Side-chain replacements in a minibinder against biotin carboxyl carrier protein

The target is the biotin carboxyl carrier protein of acetyl-CoA carboxylase.

Target sequence: MDIKLIKQVVDLMKRSELSEFEFEEEGFKLRLSRDNGDAPQIIQAPAPVAQPAAAQQPAAAAAPAEEAAKPAEEAGISVIKSPMVGTFYRAPSPDSPTFTDVGKKVGSESVVCIIEAMKVMNEIQAELSGTITEVLVENGEAVEYGQPLFKVKTA

Starting binder sequence: SIYFYFKARPGMLDYMKAVIEEILAQPDLSPRERRIYEALRERVKRDIMRERMEERMRRRAHQ

This is the structural model for those sequences.
């Protein structure tokens, strides 16, 4: 029932010090705000109004990694490329060790990084075998489709 | 698909995640509630990862 959901969200907001919380799914929208000052307002103005587009995605200020400009096409060197646009991460969490590093051997099914796209974390497999010779992108850096991520010396 | 919007202070995302996990641990959560909070947990996990990775990058650049 909606009352239980509302209580849980209110508790979450209090414990996390959120001032605004909104979620929306098919045909249902819940918006809660605490920053009114007087009385908390729990309203559902059915305003199927054209909303303010307040989706602020922080465009990661891409410090352009100058190293992304060197695809290596030498004999015995292959490149692992990004299959999608997103944000590059070398580890499954900030406190975890990286999936791989320079000098480590990878197989075709080895996970080498995560690309976050559209709020989904995608584990990226190497899809080739060899030894990582260079990491071309830094953690938290935005990447494009087809952008080189790793150089690998194939046997 | 489920859309979430919220503004969290730096460092409070960990508390938010903990509360979500407590909610998900309740045995009588409806399937709809579970789906909503699981999606929220994944969103919060991504925000935590981004925040910590950005902090780490700033420290490296400062050296």
């Amino acid at each position: 029932m909606d009352i239980k959901l509302i209580k849980q969200v209110v508790d979450l907001m209090k414990r996390s010090e959120l001032s605004e919380f909104e979620f929306e799914e098919e045909g249902f929208k819940l918006r809660l705000s605490r920053d009114n000052g007087d009385a908390p307002q729990i309203i559902q103005a059915p305003a199927p109004v054209a909303q303010p587009a307040a989706a602020q995605q922080p465009a990661a200020a891409a410090a352009p990694a100058e190293e992304a400009a060197k695809p290596a096409e030498e004999a015995g060197i292959s490149v692992i490329k990004s299959p999608m646009v997103g944000t590059f991460y070398r580890a499954p969490s900030p406190d975890s060790p990286t999936f791989t590093d320079v000098g480590k051997k990878v197989g075709s099914e080895s996970v080498v990084c995560i690309i976050e796209a559209m709020k989904v974390m995608n584990e990226i497999q190497a899809e080739l075998s060899g030894t990582i010779t260079e990491v071309l992108v830094e953690n938290g850096e935005a990447v494009e489709y087809g952008q080189p991520l790793f150089k690998v010396k194939t046997a | 698909s489920i859309y979430f919007y919220f503004k969290a202070r730096p460092g409070m995302l960990d508390y938010m995640k903990a509360v979500i996990e407590e909610i998900l641990a309740q045995p009588d959560l409806s399937p709809r509630e579970r789906r909503i909070y699981e999606a929220l947990r994944e969103r919060v996990k991504r925000d935590i990862m981004r925040e910590r990775m950005e902090e780490r990058m700033r420290r490296r650049a400062h050296q």

All structures and effects described here come from computational prediction, not from measurement.

Round 1 makes the replacement Ile2→Tyr in a loop of the starting binder, the first reference, which has no reliable placement on the target. The modelled interaction is essentially unchanged, and the placement stays uncertain.

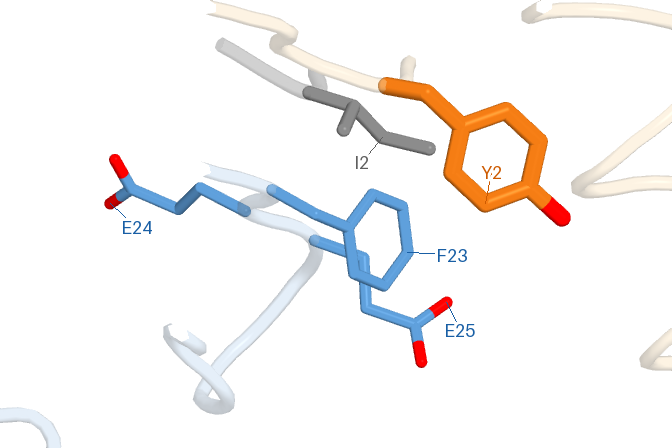
Ile2→Tyr (old side chain gray, new orange) with target Phe23, Glu24 and Glu25 (blue). Here and below, any dashes link polar atoms that lie close in one sampled model; the text counts only contacts that most of the models share.

Round 2 pairs Ile2→Thr with Tyr3→Phe in the adjoining strand, neither position having defined contacts. Predicted binding holds level, and the binder still finds no settled site.

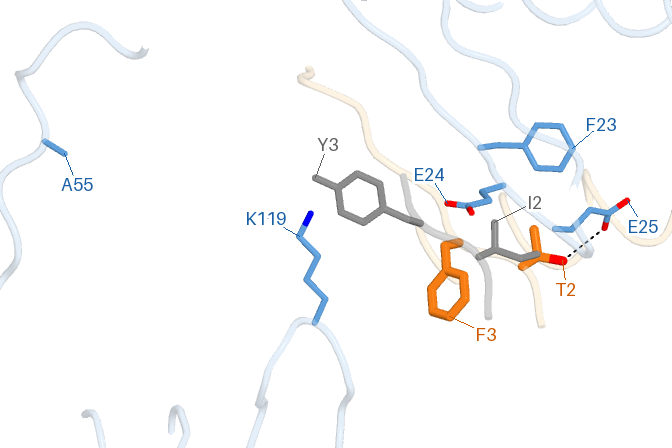
Ile2→Thr and Tyr3→Phe with target Phe23, Glu24 and Glu25.

Round 3 tries Phe6→Gln in a loop and Met16→Arg in the first helix of the same unplaced binder. The modelled interaction gets weaker. Losing hydrophobic side chains may matter, but there are no dependable contacts to show it.

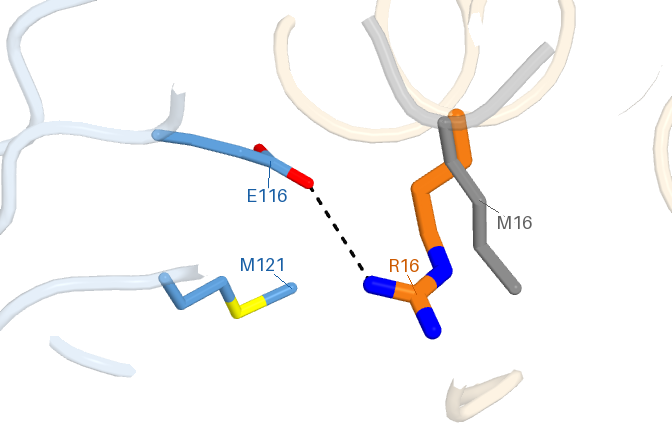
Met16→Arg with target Glu116 and Met121, the old binder superimposed on the new pose.

Round 4 introduces Tyr37→Phe and Met49→Trp in the second helix, again without known partners. The variant is expected to be a stronger binder and becomes the reference. It has a defined pose, with Phe37 against target Leu5 and Gln8. Trp49 lies on target Tyr89, Ala91, Ser93, Pro94 and Asn139, and hydrogen-bonds to the Ala91 backbone. Its broad ring plausibly acts as an anchor, although either replacement could contribute.

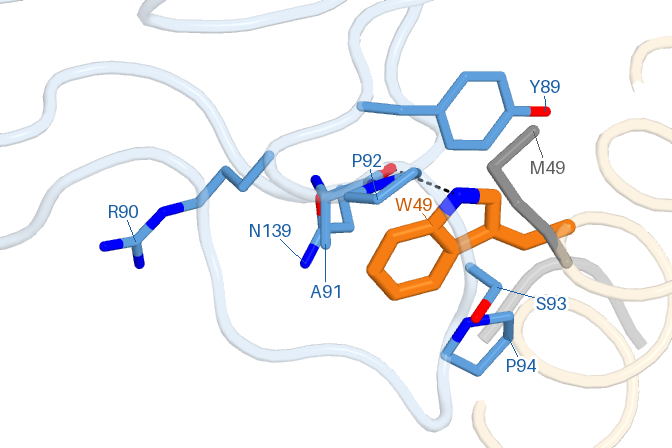
Met49→Trp with target Tyr89, Ala91, Ser93, Pro94 and Asn139.

Round 5 combines Tyr15→Arg, at a first-helix position touching target Arg15, with Trp49→Tyr on the patch around target Tyr89. Predicted strength is about the same, so the reference stays. The new arginine still meets target Arg15. Tyr49 keeps most of the packing and hydrogen-bonds to the backbone of target Ala91 and Ser93, perhaps compensating for its smaller ring.

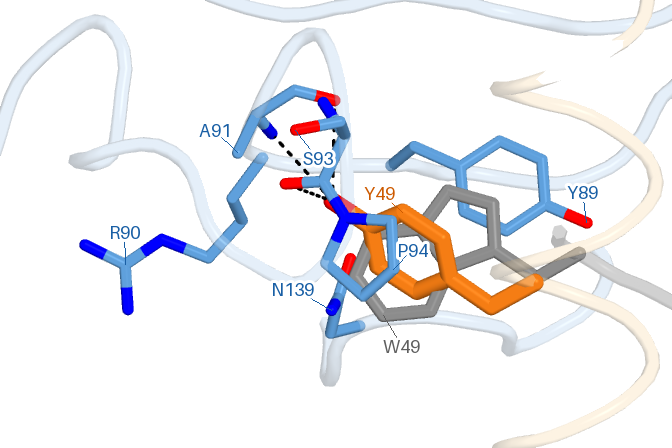
Trp49→Tyr with target Tyr89, Ala91, Ser93 and Pro94.

Round 6 makes Met53→Phe and Arg56→Tyr in the second helix. Met53 touches target Pro92, Ser93 and Met121, while Arg56 touches target Met121 and forms a salt bridge with Glu123. The modelled interaction gets stronger, and both replacements are kept. Phe53 rests on target Pro92 and Ser93, and Tyr56 on target Met121. Aromatic packing apparently outweighs losing the salt bridge and a hydrogen bond from binder Arg52 to target Tyr89.

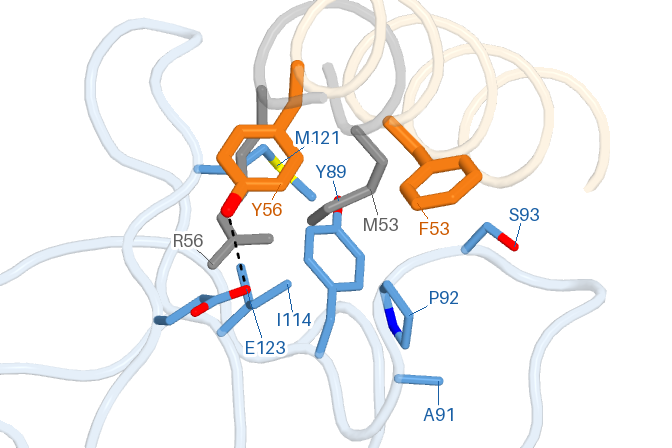
Met53→Phe and Arg56→Tyr with target Pro92, Ser93, Met121 and Glu123.

Round 7 tests Ile2→Pro, where isoleucine contacts target Phe23. Expected binding hardly moves, and the reference stands. Proline covers the same ring, and added packing of binder Tyr3 against target Glu24 brings no evident benefit.

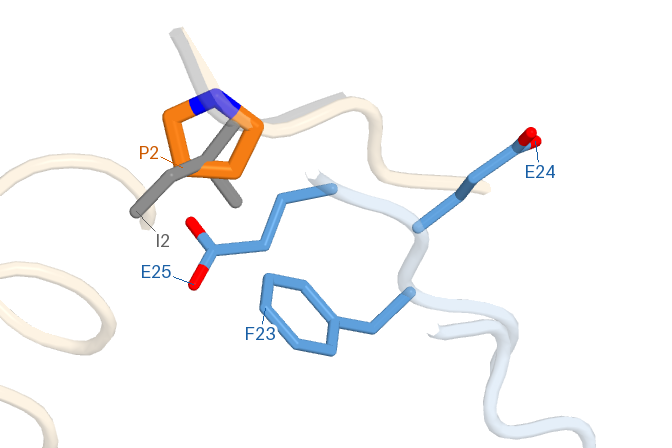
Ile2→Pro with target Phe23, Glu24 and Glu25.

Round 8 combines Tyr5→Asn, Met12→Tyr, Ile36→Trp and Leu40→Tyr. Tyr5 pairs with the target strand at Glu22. From the binder's helices, Met12 touches target Ser16 and Glu17, Ile36 target Leu5 and Phe23, and Leu40 target Phe21. The modelled interaction gets far weaker, and the pose becomes unreliable. Larger rings may overcrowd the hydrophobic contact, but no single replacement can be blamed.

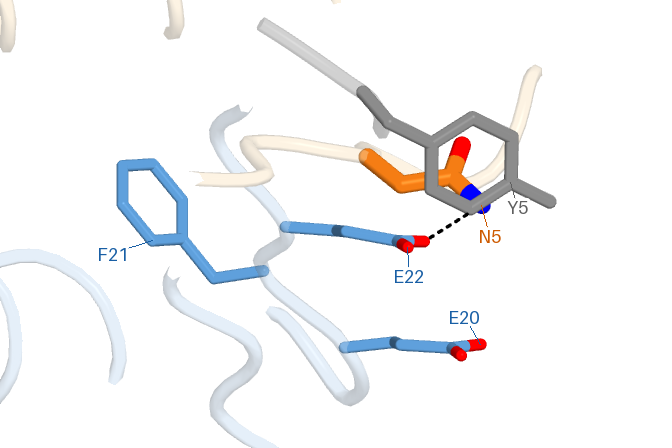
Tyr5→Asn with target Glu20, Phe21 and Glu22.

Round 9 applies Trp49→Tyr and Phe53→Met to the rings lying along the target loop around Ser93. A weaker binder is expected. Tyr49 packs only against target Tyr89 and Pro94, while Met53 reaches target Pro92, Ile114 and Met121. Reduced coverage of the loop probably costs more than a new salt bridge from binder Arg60 to target Glu123 returns.

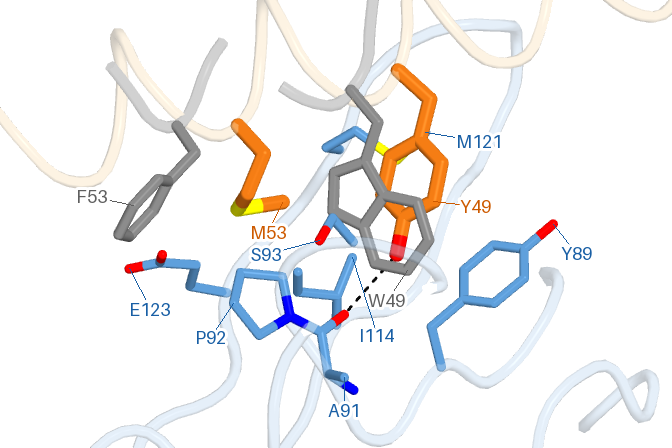
Trp49→Tyr and Phe53→Met with target Tyr89, Pro92, Ser93 and Met121.

Round 10 makes Gln26→Lys in a loop and Glu33→Leu in the second helix. Gln26 hydrogen-bonds to target Gln8, and Glu33 pairs with target Lys4 near the like-charged Asp2. Predicted binding is similar, and neither is kept. Leu33 packs against target Lys4 and Leu5, possibly offsetting lost polar contacts, including those from binder Asp28 to target Lys4.

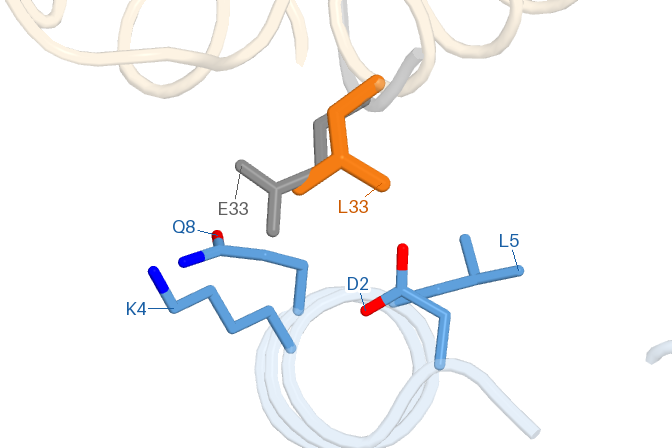
Glu33→Leu with target Asp2, Lys4, Leu5 and Gln8.

Round 11 tests Arg46→His in the second helix, where arginine only grazes target Pro94. The modelled interaction strengthens, giving a new reference. His46 sits against that proline, and binder Lys45 gains a salt bridge to target Glu138 and a hydrogen bond to the Asn139 backbone, although binder Phe53 leaves target Pro92. The compact ring may let the helix seat better.

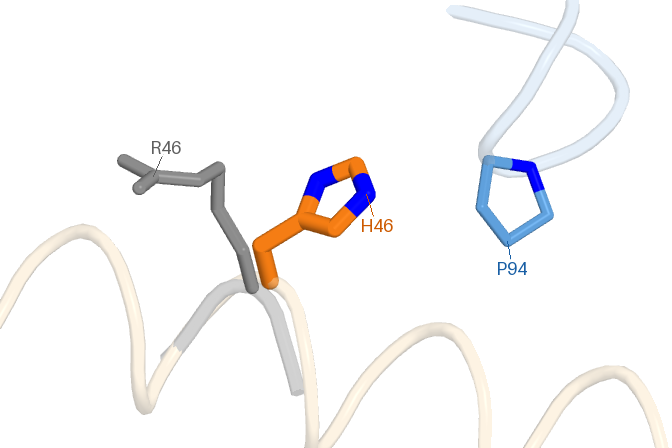
Arg46→His with target Pro94.

Round 12 brings together Phe6→Trp, Val19→Trp, Trp49→Asn and Tyr56→Trp. Phe6 touches target Leu18 and Phe21, Val19 target Leu12 and Arg15, Trp49 the target's Tyr89 patch, and Tyr56 target Val120 and Met121. The variant is expected to be a much weaker binder and cannot be placed reliably. Removing the ring at 49 and adding bulk elsewhere are both plausible causes.

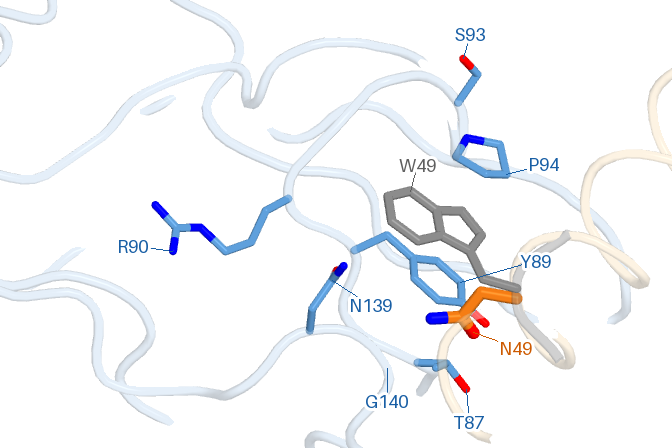
Trp49→Asn with target Tyr89, Ser93, Pro94 and Asn139, the variant superimposed on the earlier pose.

Round 13 makes Ile2→Pro along with Tyr15→Val, Glu21→Asp and Pro31→Ala in the helices. Ile2 now only skims target Phe23 to Glu25, Tyr15 brushes target Arg15 and Ser16, and the others lack consistent partners. The modelled interaction gets stronger, and all four enter the reference. Pro2 packs against target Phe23 and binder Tyr3 against target Glu24, while binder Arg41 gains a salt bridge to target Glu141. Proline alone was neutral earlier, so the others may contribute, though their own contacts do not show how.

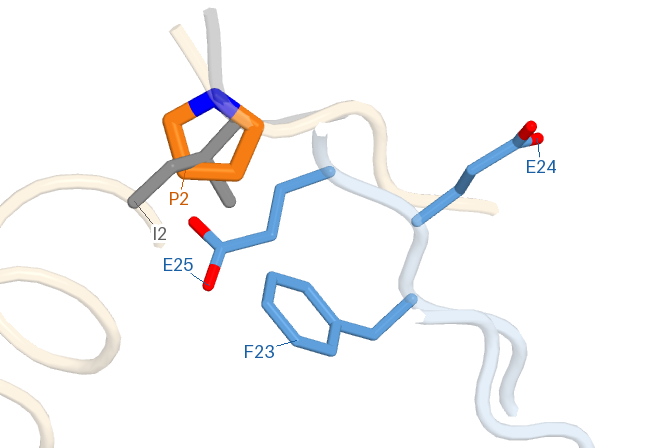
Ile2→Pro with target Phe23, Glu24 and Glu25.

Round 14 tries Met12→His, where methionine lies against target Ser16 and Glu17. Predicted binding weakens. Histidine retains only Glu17, binder Phe6 loses target Leu18, and binder Arg41 loses its salt bridge. A flexible nonpolar chain seems to fit the end of this target helix better than a ring.

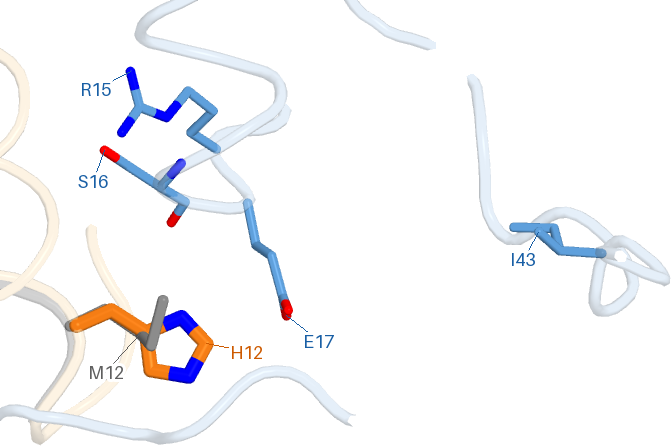
Met12→His with target Arg15, Ser16 and Glu17.

Round 15 makes His46→Arg, where histidine now hydrogen-bonds to the backbone of target Pro94. The modelled interaction becomes much weaker. Arginine scarcely reaches the proline, and binder Arg41 and Lys45 lose their links to target Glu141, Glu138 and Asn139. This supports the inference that position 46 affects how neighbouring helix residues meet the target.

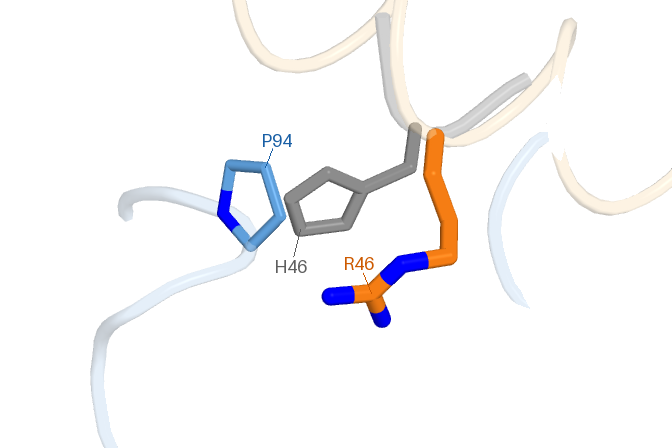
His46→Arg with target Pro94.

Round 16 combines Tyr3→Phe, Arg9→Tyr, Arg52→Phe and Tyr56→His. Tyr3 pairs with the backbone of target Glu24, and Arg9 forms a salt bridge with target Glu17. Arg52 bonds to target Thr87 and Glu116, and Tyr56 covers target Val120 and Met121. A far weaker binder is expected. Phe3 preserves the strand pairing, but Tyr9 has no lasting contact and His56 keeps only target Met121. Phe52 packs against target Glu116, Lys119 and Met121 without supplying a charge, so the lost salt bridges are a likely part of the cost.

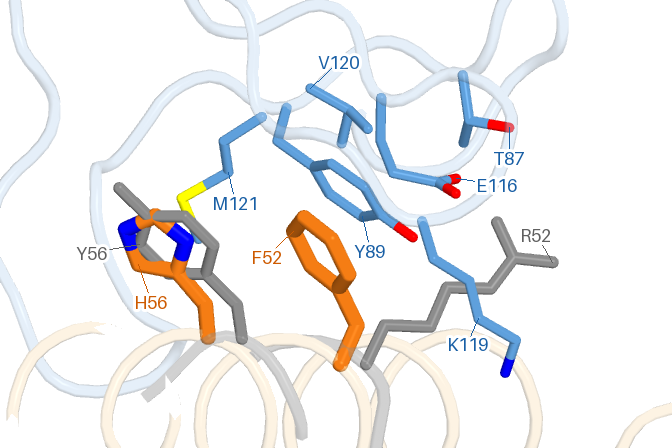
Arg52→Phe and Tyr56→His with target Thr87, Glu116, Val120 and Met121.

Round 17 makes Val15→Ala, Arg32→Glu, Phe37→Lys and Arg59→Tyr. Val15 brushes target Arg15 and Ser16, Arg32 pairs with target Glu25, Phe37 touches target Leu5 and Gln8, and Arg59 lies against target Lys119. The modelled interaction weakens. Glu32 now faces a like charge, Tyr59 has no steady partner, and Lys37 hydrogen-bonds to target Gln8 while both it and binder Ile36 lose target Leu5. Repulsion and poorer hydrophobic packing may both contribute.

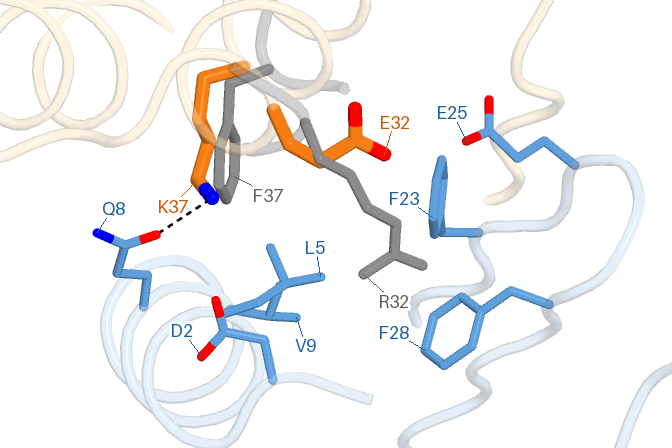
Phe37→Lys and Arg32→Glu with target Leu5, Gln8 and Glu25.

Round 18 tests Tyr5→Trp at the strand position paired with target Glu22. Expected strength is practically unaltered, and tyrosine stays. Tryptophan adds contact with target Glu20 and keeps the backbone pairing, which may matter more here than ring size.

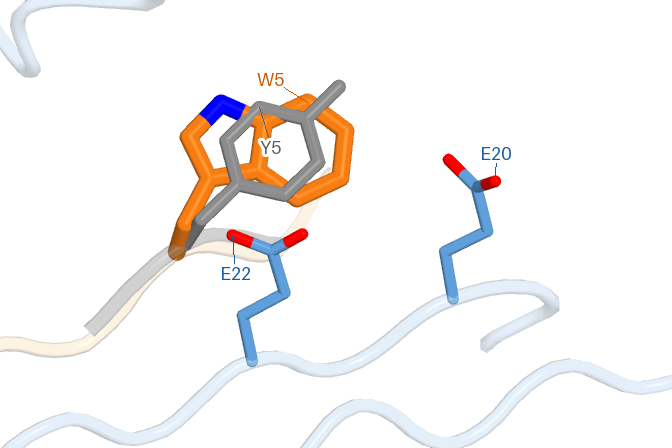
Tyr5→Trp with target Glu20 and Glu22.

Round 19 makes Trp49→Tyr alone, where tryptophan covers target Tyr89, Ala91, Ser93, Pro94 and Asn139. The variant is expected to be a weaker binder. Tyrosine gains target Met121 and a hydrogen bond to the Ala91 backbone, but no longer packs against Ala91 or Asn139. The larger ring appears to span this patch better, although the neutral result of round 5 suggests that its advantage depends on the surrounding sequence.

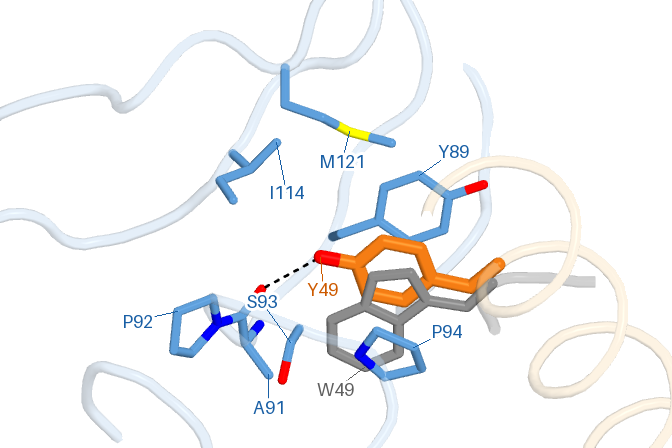
Trp49→Tyr with target Tyr89, Ala91, Ser93, Pro94 and Met121.

The best design is the reference from round 13. It carries Ile2→Pro, Tyr15→Val, Glu21→Asp, Pro31→Ala, Tyr37→Phe, Arg46→His, Met49→Trp, Met53→Phe and Arg56→Tyr. Its interface is confidently predicted, and it is expected to be a far stronger binder than the starting design.

Final binder sequence: SPYFYFKARPGMLDVMKAVIDEILAQPDLSARERRIFEALRERVKHDIWRERFEEYMRRRAHQ

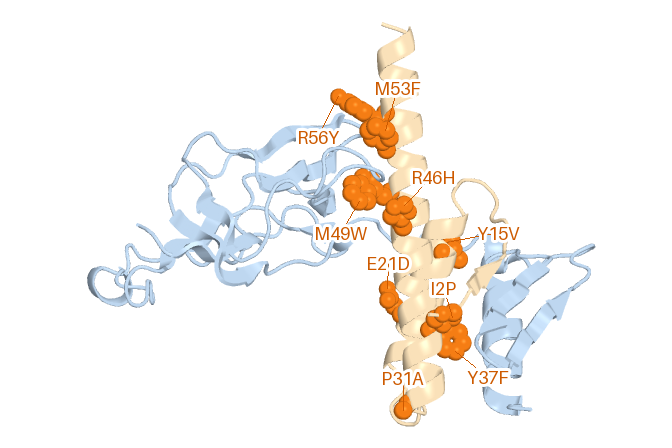
The final complex, with the target pale blue, the binder pale orange and side chains that differ from the start as orange spheres.

The predictions favor a binder that engages two regions of this target. Along the target's Tyr89 to Pro94 segment, they favor tryptophan at binder position 49 and histidine rather than arginine at 46, each supported by an isolated replacement. Aromatic residues at 53 and 56, supported as a pair, extend the packing toward target Val120 and Met121. Near the target's N terminus, the favored design pairs its strand with target Glu22 and Glu24 through positions 3 and 5, which appear to tolerate different aromatic rings. It keeps methionine at 12 and sets nonpolar side chains at 6, 19, 36, 37 and 40 against target Leu5, Leu12, Leu18, Phe21 and Phe23.

Around these patches, the predictions favor positive side chains at binder positions 9, 32, 41, 45 and 52, facing target glutamates. They disfavor removing or reversing those charges, placing lysine at 37, and enlarging several packed residues at once, although these cautions rest on combined replacements.